# Mutating a nanobody against NADH-cytochrome b5 reductase 2

The target is the FAD-binding FR-type domain of NADH-cytochrome b5 reductase 2 from Candida glabrata.

Target sequence: RKWIDLELEKIIEESHDTKRFFFKLPTDDSVSGLTLASAVLTKFMTPKGNPVIRPYTPVSDLSEKGYIEFVIKHYEGGKMTDHLFQLKPKDTLAFQGPIPKWQWK

Starting nanobody, numbered sequentially along the chain: QLQLVESGGGLVQPGGSLRLSCEASGFISDDSTSYWYRQAPGKQRELVAFIYDEDNLDYADSVKGRFTISRDNAKNTVYLQMNSLRPEDTAIYYCAKTDVRDDRGPDYWGKGTPVTVSS

A model of the two together, with the target as the first chain:
Amino acid sequence: RKWIDLELEKIIEESHDTKRFFFKLPTDDSVSGLTLASAVLTKFMTPKGNPVIRPYTPVSDLSEKGYIEFVIKHYEGGKMTDHLFQLKPKDTLAFQGPIPKWQWK
Amino acid sequence: QLQLVESGGGLVQPGGSLRLSCEASGFISDDSTSYWYRQAPGKQRELVAFIYDEDNLDYADSVKGRFTISRDNAKNTVYLQMNSLRPEDTAIYYCAKTDVRDDRGPDYWGKGTPVTVSS
């Protein structure tokens, strides 16, 4: 229902065009019900203030460890994947819970 | 092809109200984001508001509290209710849509509807 900013904790290179992204979850009580089959929405604002919104499905349930993990292939010229591949640790990205529903405690 | 048609623009006095409509025809996925932009003469186009759904929308600071974005999915229509209009709101207003699930897909734009706020 609401957008939350998650901090990128680390990035692991999988191949020349694919990276694993680990975003730190706020607390166990803040996000629940996330499953491997559930997608989440991501959002960033371009420098001109235009929102870009895209869904991604986490590759594992890391809620007990406090992380949400994605394996993402770079599509050159893609609005979101160009942005993701420029992120560094401590940068943030906005997230909204699982599609079709998100549970926020 | 998705086509967007804006309507509802016109000439209005300061303090007045207008309701803009953006009607979509053609195919886009069920999952899209809709936008209102405006461009005043000699200025760059700027985002006014966007809506993904009723819980996920926002406004430019210059219009917060005066403008309301909404949608009617049964009519494939997005609205911009503009209240307390000021001369600086004078611009051509454009609606736009993008498919949330298509990272490389094009944005779709209407032709624009002019709004003039003047005594």

Every structure and outcome here is a computed prediction, not a laboratory measurement.

1. What does T33W/D55Y/D107T do to the starting nanobody? Binder T33 and D55 graze target I53 and R1, respectively, while D107 forms a salt bridge with target K79. Predicted binding is much weaker. The candidate has no reliable pose, so contacts cannot tell us which mutation is responsible.

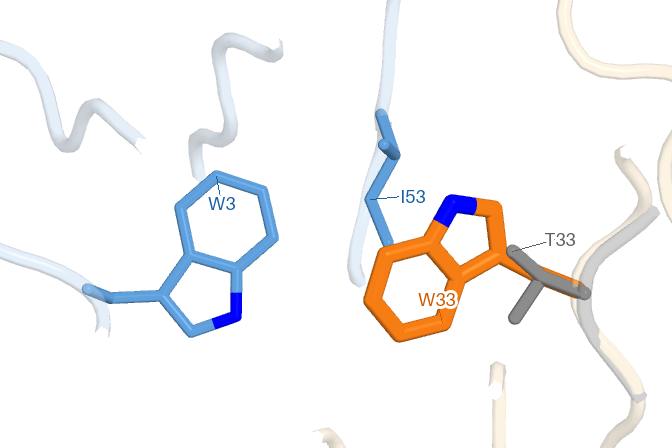
T33W near target W3 and I53, overlaid on the parent's pose, with the old side chain gray, the new one orange and target residues blue. Here and below, any dashes link polar atoms that lie close in one sampled model; the discussion ignores those that don't recur across predictions.

2. What about D107P alone, replacing the aspartate that pairs with target K79? The modelled interaction gets weaker, and the nanobody's placement is uncertain. Proline removes the charge but also restricts the backbone, which may distort the binder's CDR3 loop.

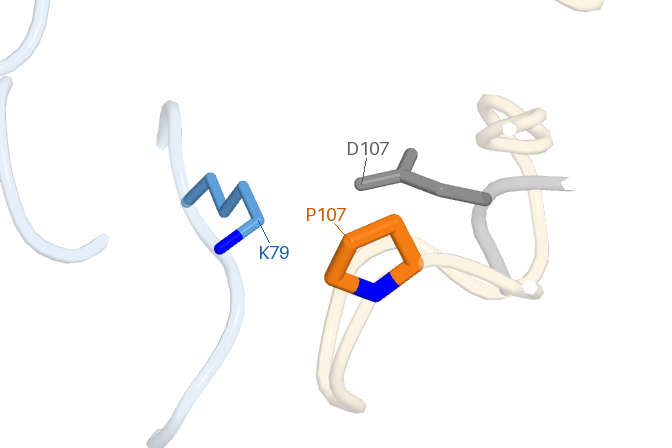
D107P beside target K79.

3. How does F50M/T98Q/D103K fare? Binder F50 rests on target P51, and T98 brushes target K79. Binder D103 forms a salt bridge with target R54 and hydrogen bonds with K79, M80 and T81. The combination is expected to hurt. No dependable pose emerges. Lysine plausibly suits this aspartate-binding site poorly, but its effect is not isolated.

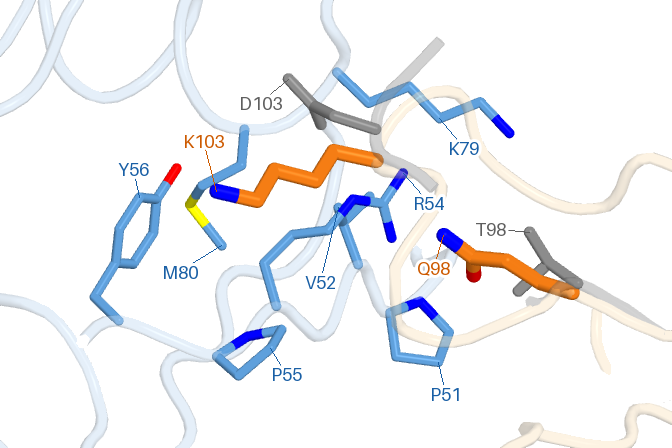
D103K and T98Q overlaid on the parent's pose, near target R54, K79 and M80.

4. What happens with Y52V/V100W/R101I, where the original residues lie against target L41, I53 and P55, respectively? Predicted binding is weaker. Several packing side chains change shape at once, and without a trustworthy pose the cause stays open.

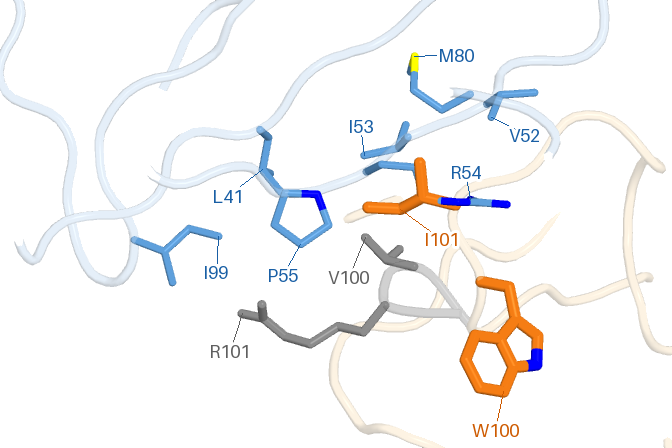
V100W and R101I overlaid on the parent's pose, near target I53, R54 and P55.

5. What does N56M/T98E/R101S change? Binder N56 hydrogen bonds to target W3 and Q96, T98 brushes target K79, and R101 rests on target P55. The modelled interaction gets much stronger, and this candidate becomes the parent. M56 packs against target A39, V40, L41 and G97, E98 forms salt bridges with target R54 and K79, and S101 has no lasting contact. The pose shifts: binder F50 gains target W3, L41 and I53, while binder Y35 and Y37 lose their hydrogen bonds to target P51 and N50. Hydrophobic packing and charge pairing probably both contribute, though no single mutation can take the credit.

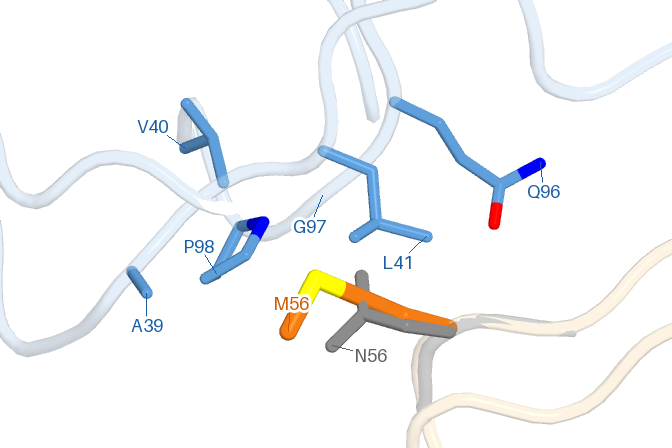
N56M near target A39, V40, L41 and G97, with the previous binder overlaid on the new pose.

6. How does D107V, which gives up that position's salt bridge to target K79, compare? It is expected to help, and is carried forward. V107 only grazes K79, binder M56 gains target P98, and binder D103 loses a backbone hydrogen bond with target R54. With binder E98 already pairing with K79, a second acid may be dispensable. The earlier threonine and proline substitutions lacked that support.

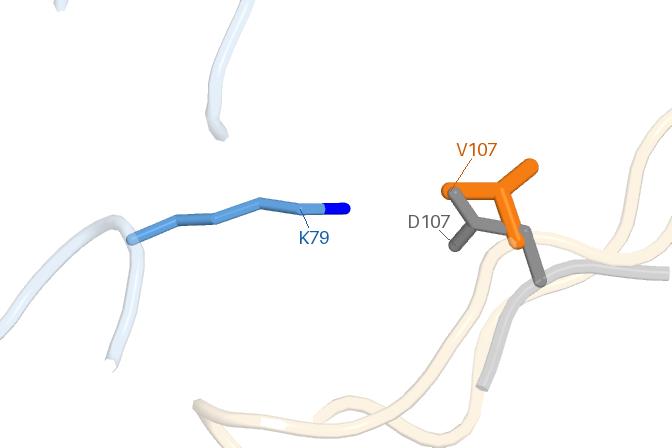
D107V beside target K79.

7. What follows from Y52W/M56I/V100E? Binder Y52 lies against target L41 and P55, M56 covers target A39, V40, L41 and P98, and V100 touches target R54 and P55. Predicted binding is far weaker. W52 keeps the same partners and E100 gains a salt bridge to R54, but I56 reaches only target L41 and I99. Branched isoleucine may fit less well than flexible methionine, or burying the glutamate may cost more than its salt bridge repays.

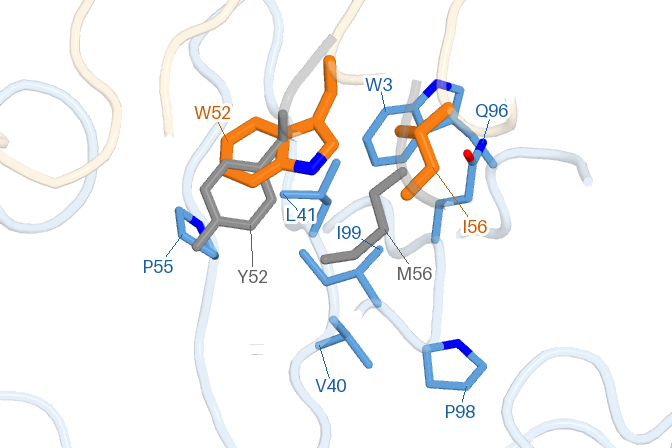
M56I and Y52W among target V40, L41, P55, P98 and I99.

8. Does T33I matter, given that this CDR1 threonine has no consistent contact with the target? The modelled interaction gets stronger, making this candidate the parent. I33 packs against target I53, and binder D102 picks up target Y75. The larger, nonpolar side chain probably extends the hydrophobic contact that binder F50 already makes with I53.

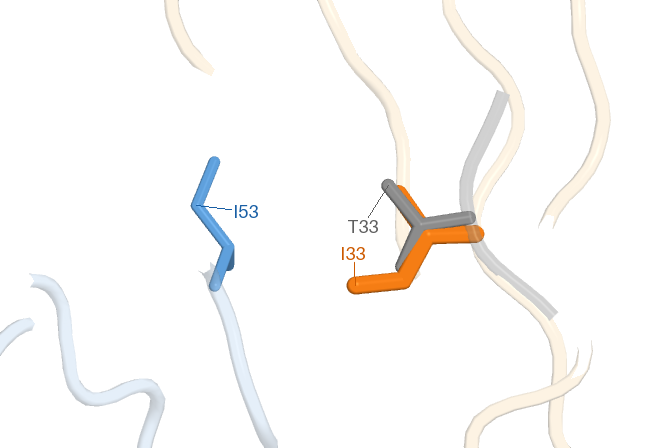
T33I beside target I53.

9. What does V107F do at a position that only skims target K79? Predicted binding is about the same, so the parent keeps valine. The phenylalanine also just skims K79, suggesting that the extra bulk finds little to pack against.

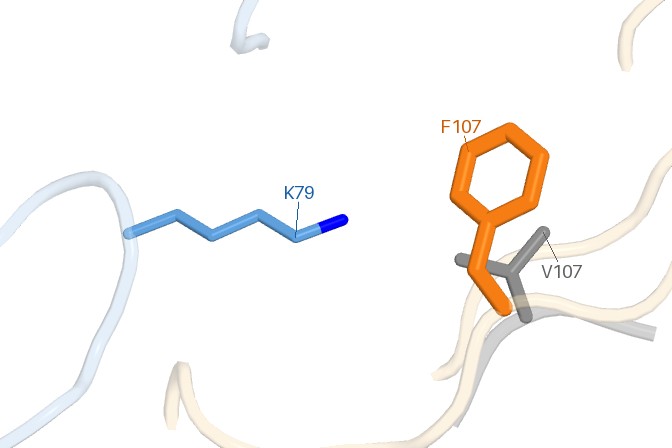
V107F beside target K79.

10. Where does M56I/L57Q/D103F lead? Binder M56 covers the patch around target L41, while L57 touches target R1 and makes a backbone hydrogen bond with target Q96. Binder D103 pairs with target R54 and hydrogen bonds to K79, M80 and T81. The modelled interaction gets much weaker. In a shifted pose, I56 touches L41 and Q96, Q57 has no stable partner, and F103 rests on target Y75 and T81. Losing the aspartate's polar bonds is a likely cause, though the other mutations may share the blame.

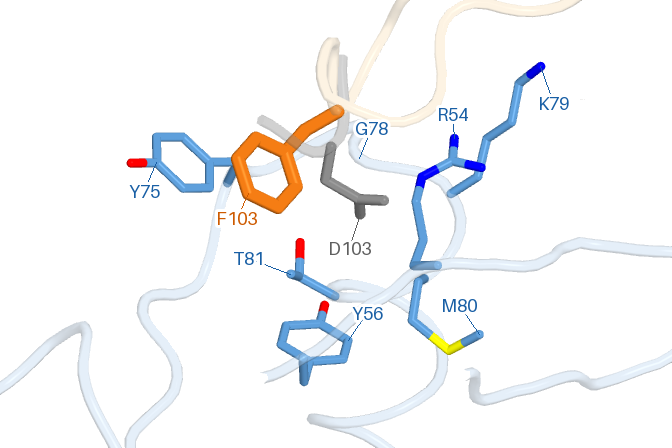
D103F near target R54, Y75 and G78 through T81.

11. And D103L alone, changing only the residue bonded to target R54 and K79 through T81? It is expected to hurt badly. L103 retains only packing against target Y75, which binder D102 no longer touches. Leucine resembles aspartate in shape, so the loss probably reflects the missing charge and hydrogen bond acceptors.

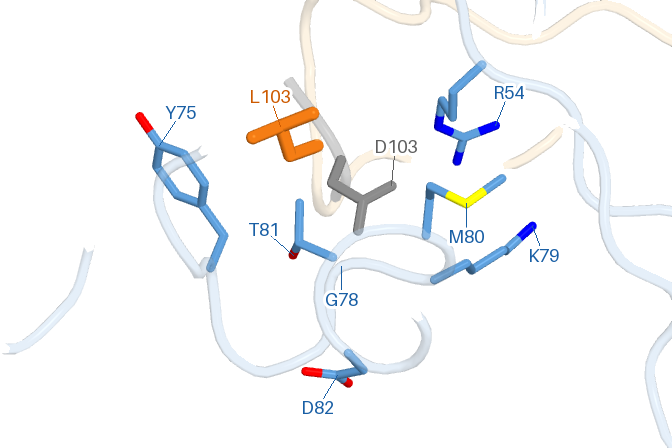
D103L near target R54, Y75 and G78 through D82.

12. What comes of D31Q, in a CDR1 residue that lightly touches target P55? The modelled interaction is essentially unchanged, and the mutation is not kept. Q31 makes the same glancing contact, so charge seems to matter little here.

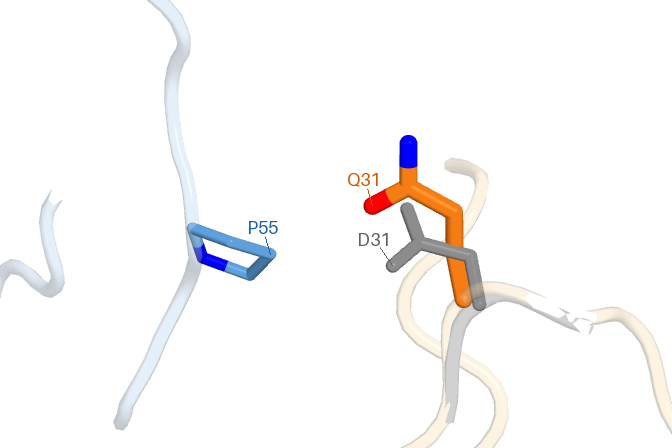
D31Q beside target P55.

13. How does L57K play out, when the leucine rests on target R1 and has a backbone hydrogen bond with target Q96? Predicted binding stays about level, and the parent stands. K57 loses both interactions and merely brushes Q96, which suggests that they contribute little.

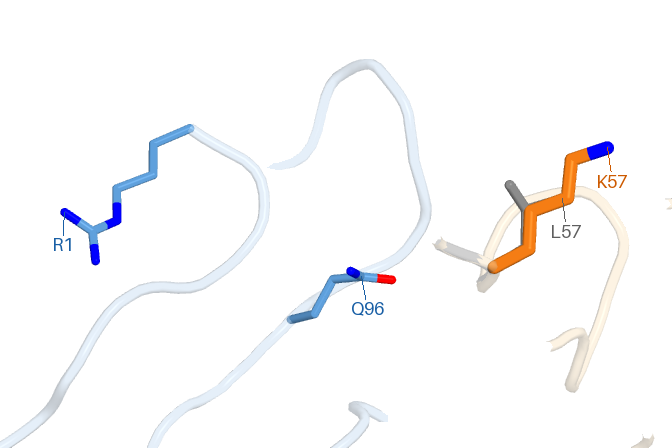
L57K near target R1 and Q96.

14. What if D103M puts a flexible side chain where aspartate bonds to target R54 and K79 through T81? Predicted binding is much weaker. M103 touches only target Y75. Binder D102 loses Y75, and binder E54 loses its backbone hydrogen bond with target R1. Flexibility apparently cannot make up for the missing carboxylate.

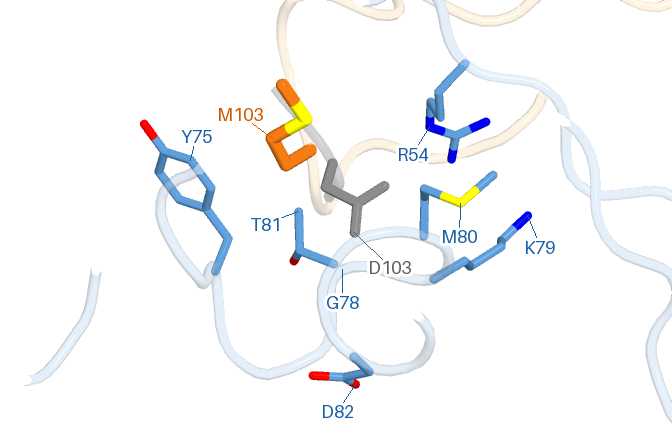
D103M near target R54, Y75 and G78 through D82.

15. How does F50E/Y52P/D103E compare? Binder F50 and Y52 together cover target W3, L41, I53 and P55, while D103 holds target R54 and K79 through T81. The set is expected to hurt greatly, and the candidate cannot be placed with confidence. Glutamate keeps the charge at 103 but may be too long. Since two aromatic rings disappear as well, that idea remains untested.

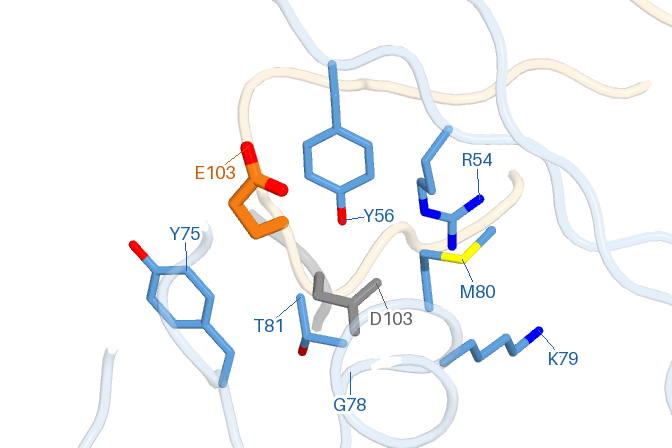
D103E near target R54, Y75 and G78 through T81.

16. What is the effect of D102V/D103N/R104Q? All three binder residues touch target Y75. D103 also bonds to target R54 and K79 through T81, and R104 hydrogen bonds to the backbone of target E76. The modelled interaction gets far weaker. V102 grazes R54, N103 touches only Y75, and Q104 rests on target G78. Asparagine reproduces none of the aspartate's polar bonds despite its similar size, pointing to a need for the charge, although the neighboring mutations may contribute.

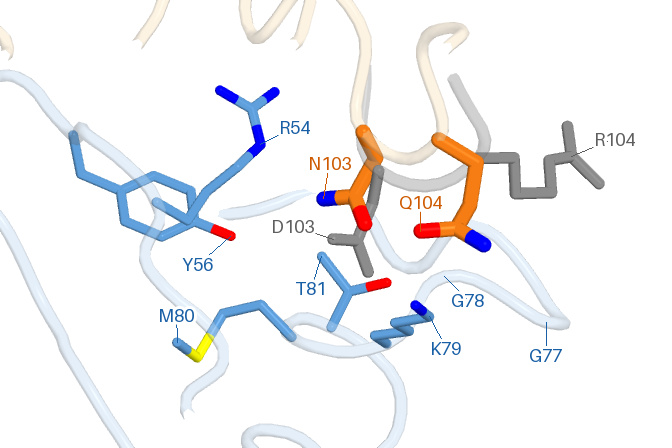
D103N and R104Q near target R54 and G77 through T81.

The best design is candidate 8, which carries T33I/N56M/T98E/R101S/D107V. Its modelled pose is confident, and its predicted binding is much stronger than the starting nanobody's.

Final sequence: QLQLVESGGGLVQPGGSLRLSCEASGFISDDSISYWYRQAPGKQRELVAFIYDEDMLDYADSVKGRFTISRDNAKNTVYLQMNSLRPEDTAIYYCAKEDVSDDRGPVYWGKGTPVTVSS

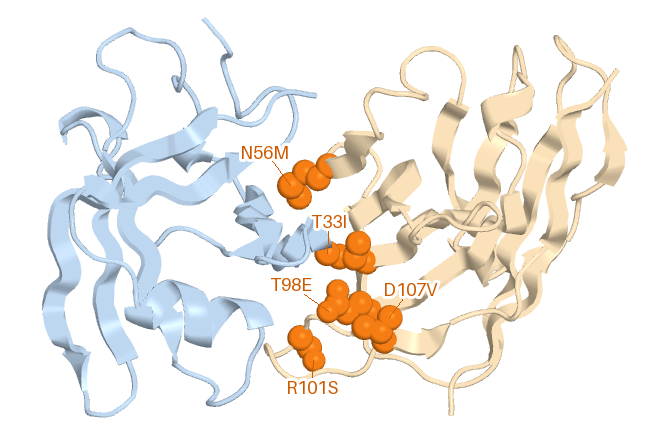
The final complex, with the target pale blue, the binder pale orange and side chains that differ from the start as orange spheres.

The predictions favor a binder that pairs an acidic CDR3 with a hydrophobic surface on CDR1 and CDR2. The clearest preference is for aspartate at 103, which meets target R54 and the backbone of K79, M80 and T81. Every candidate that replaces it has weaker predicted binding. Glutamate at 98 adds salt bridges to target R54 and K79.

On the hydrophobic side, the favored design puts isoleucine at 33 against target I53, methionine at 56 across target A39, V40, L41 and P98, and aromatic rings at 50 and 52 around target L41. The evidence for 50, 52, 56 and 98 comes only from combined mutations, so it is less certain.

Binder positions 31 and 57 tolerate the polar substitutions tried, and 107 accepts valine or phenylalanine with E98 present. The predictions argue against nonpolar residues at 103 and proline at 107, and more tentatively against isoleucine at 56 or stripping the rings from 50 and 52.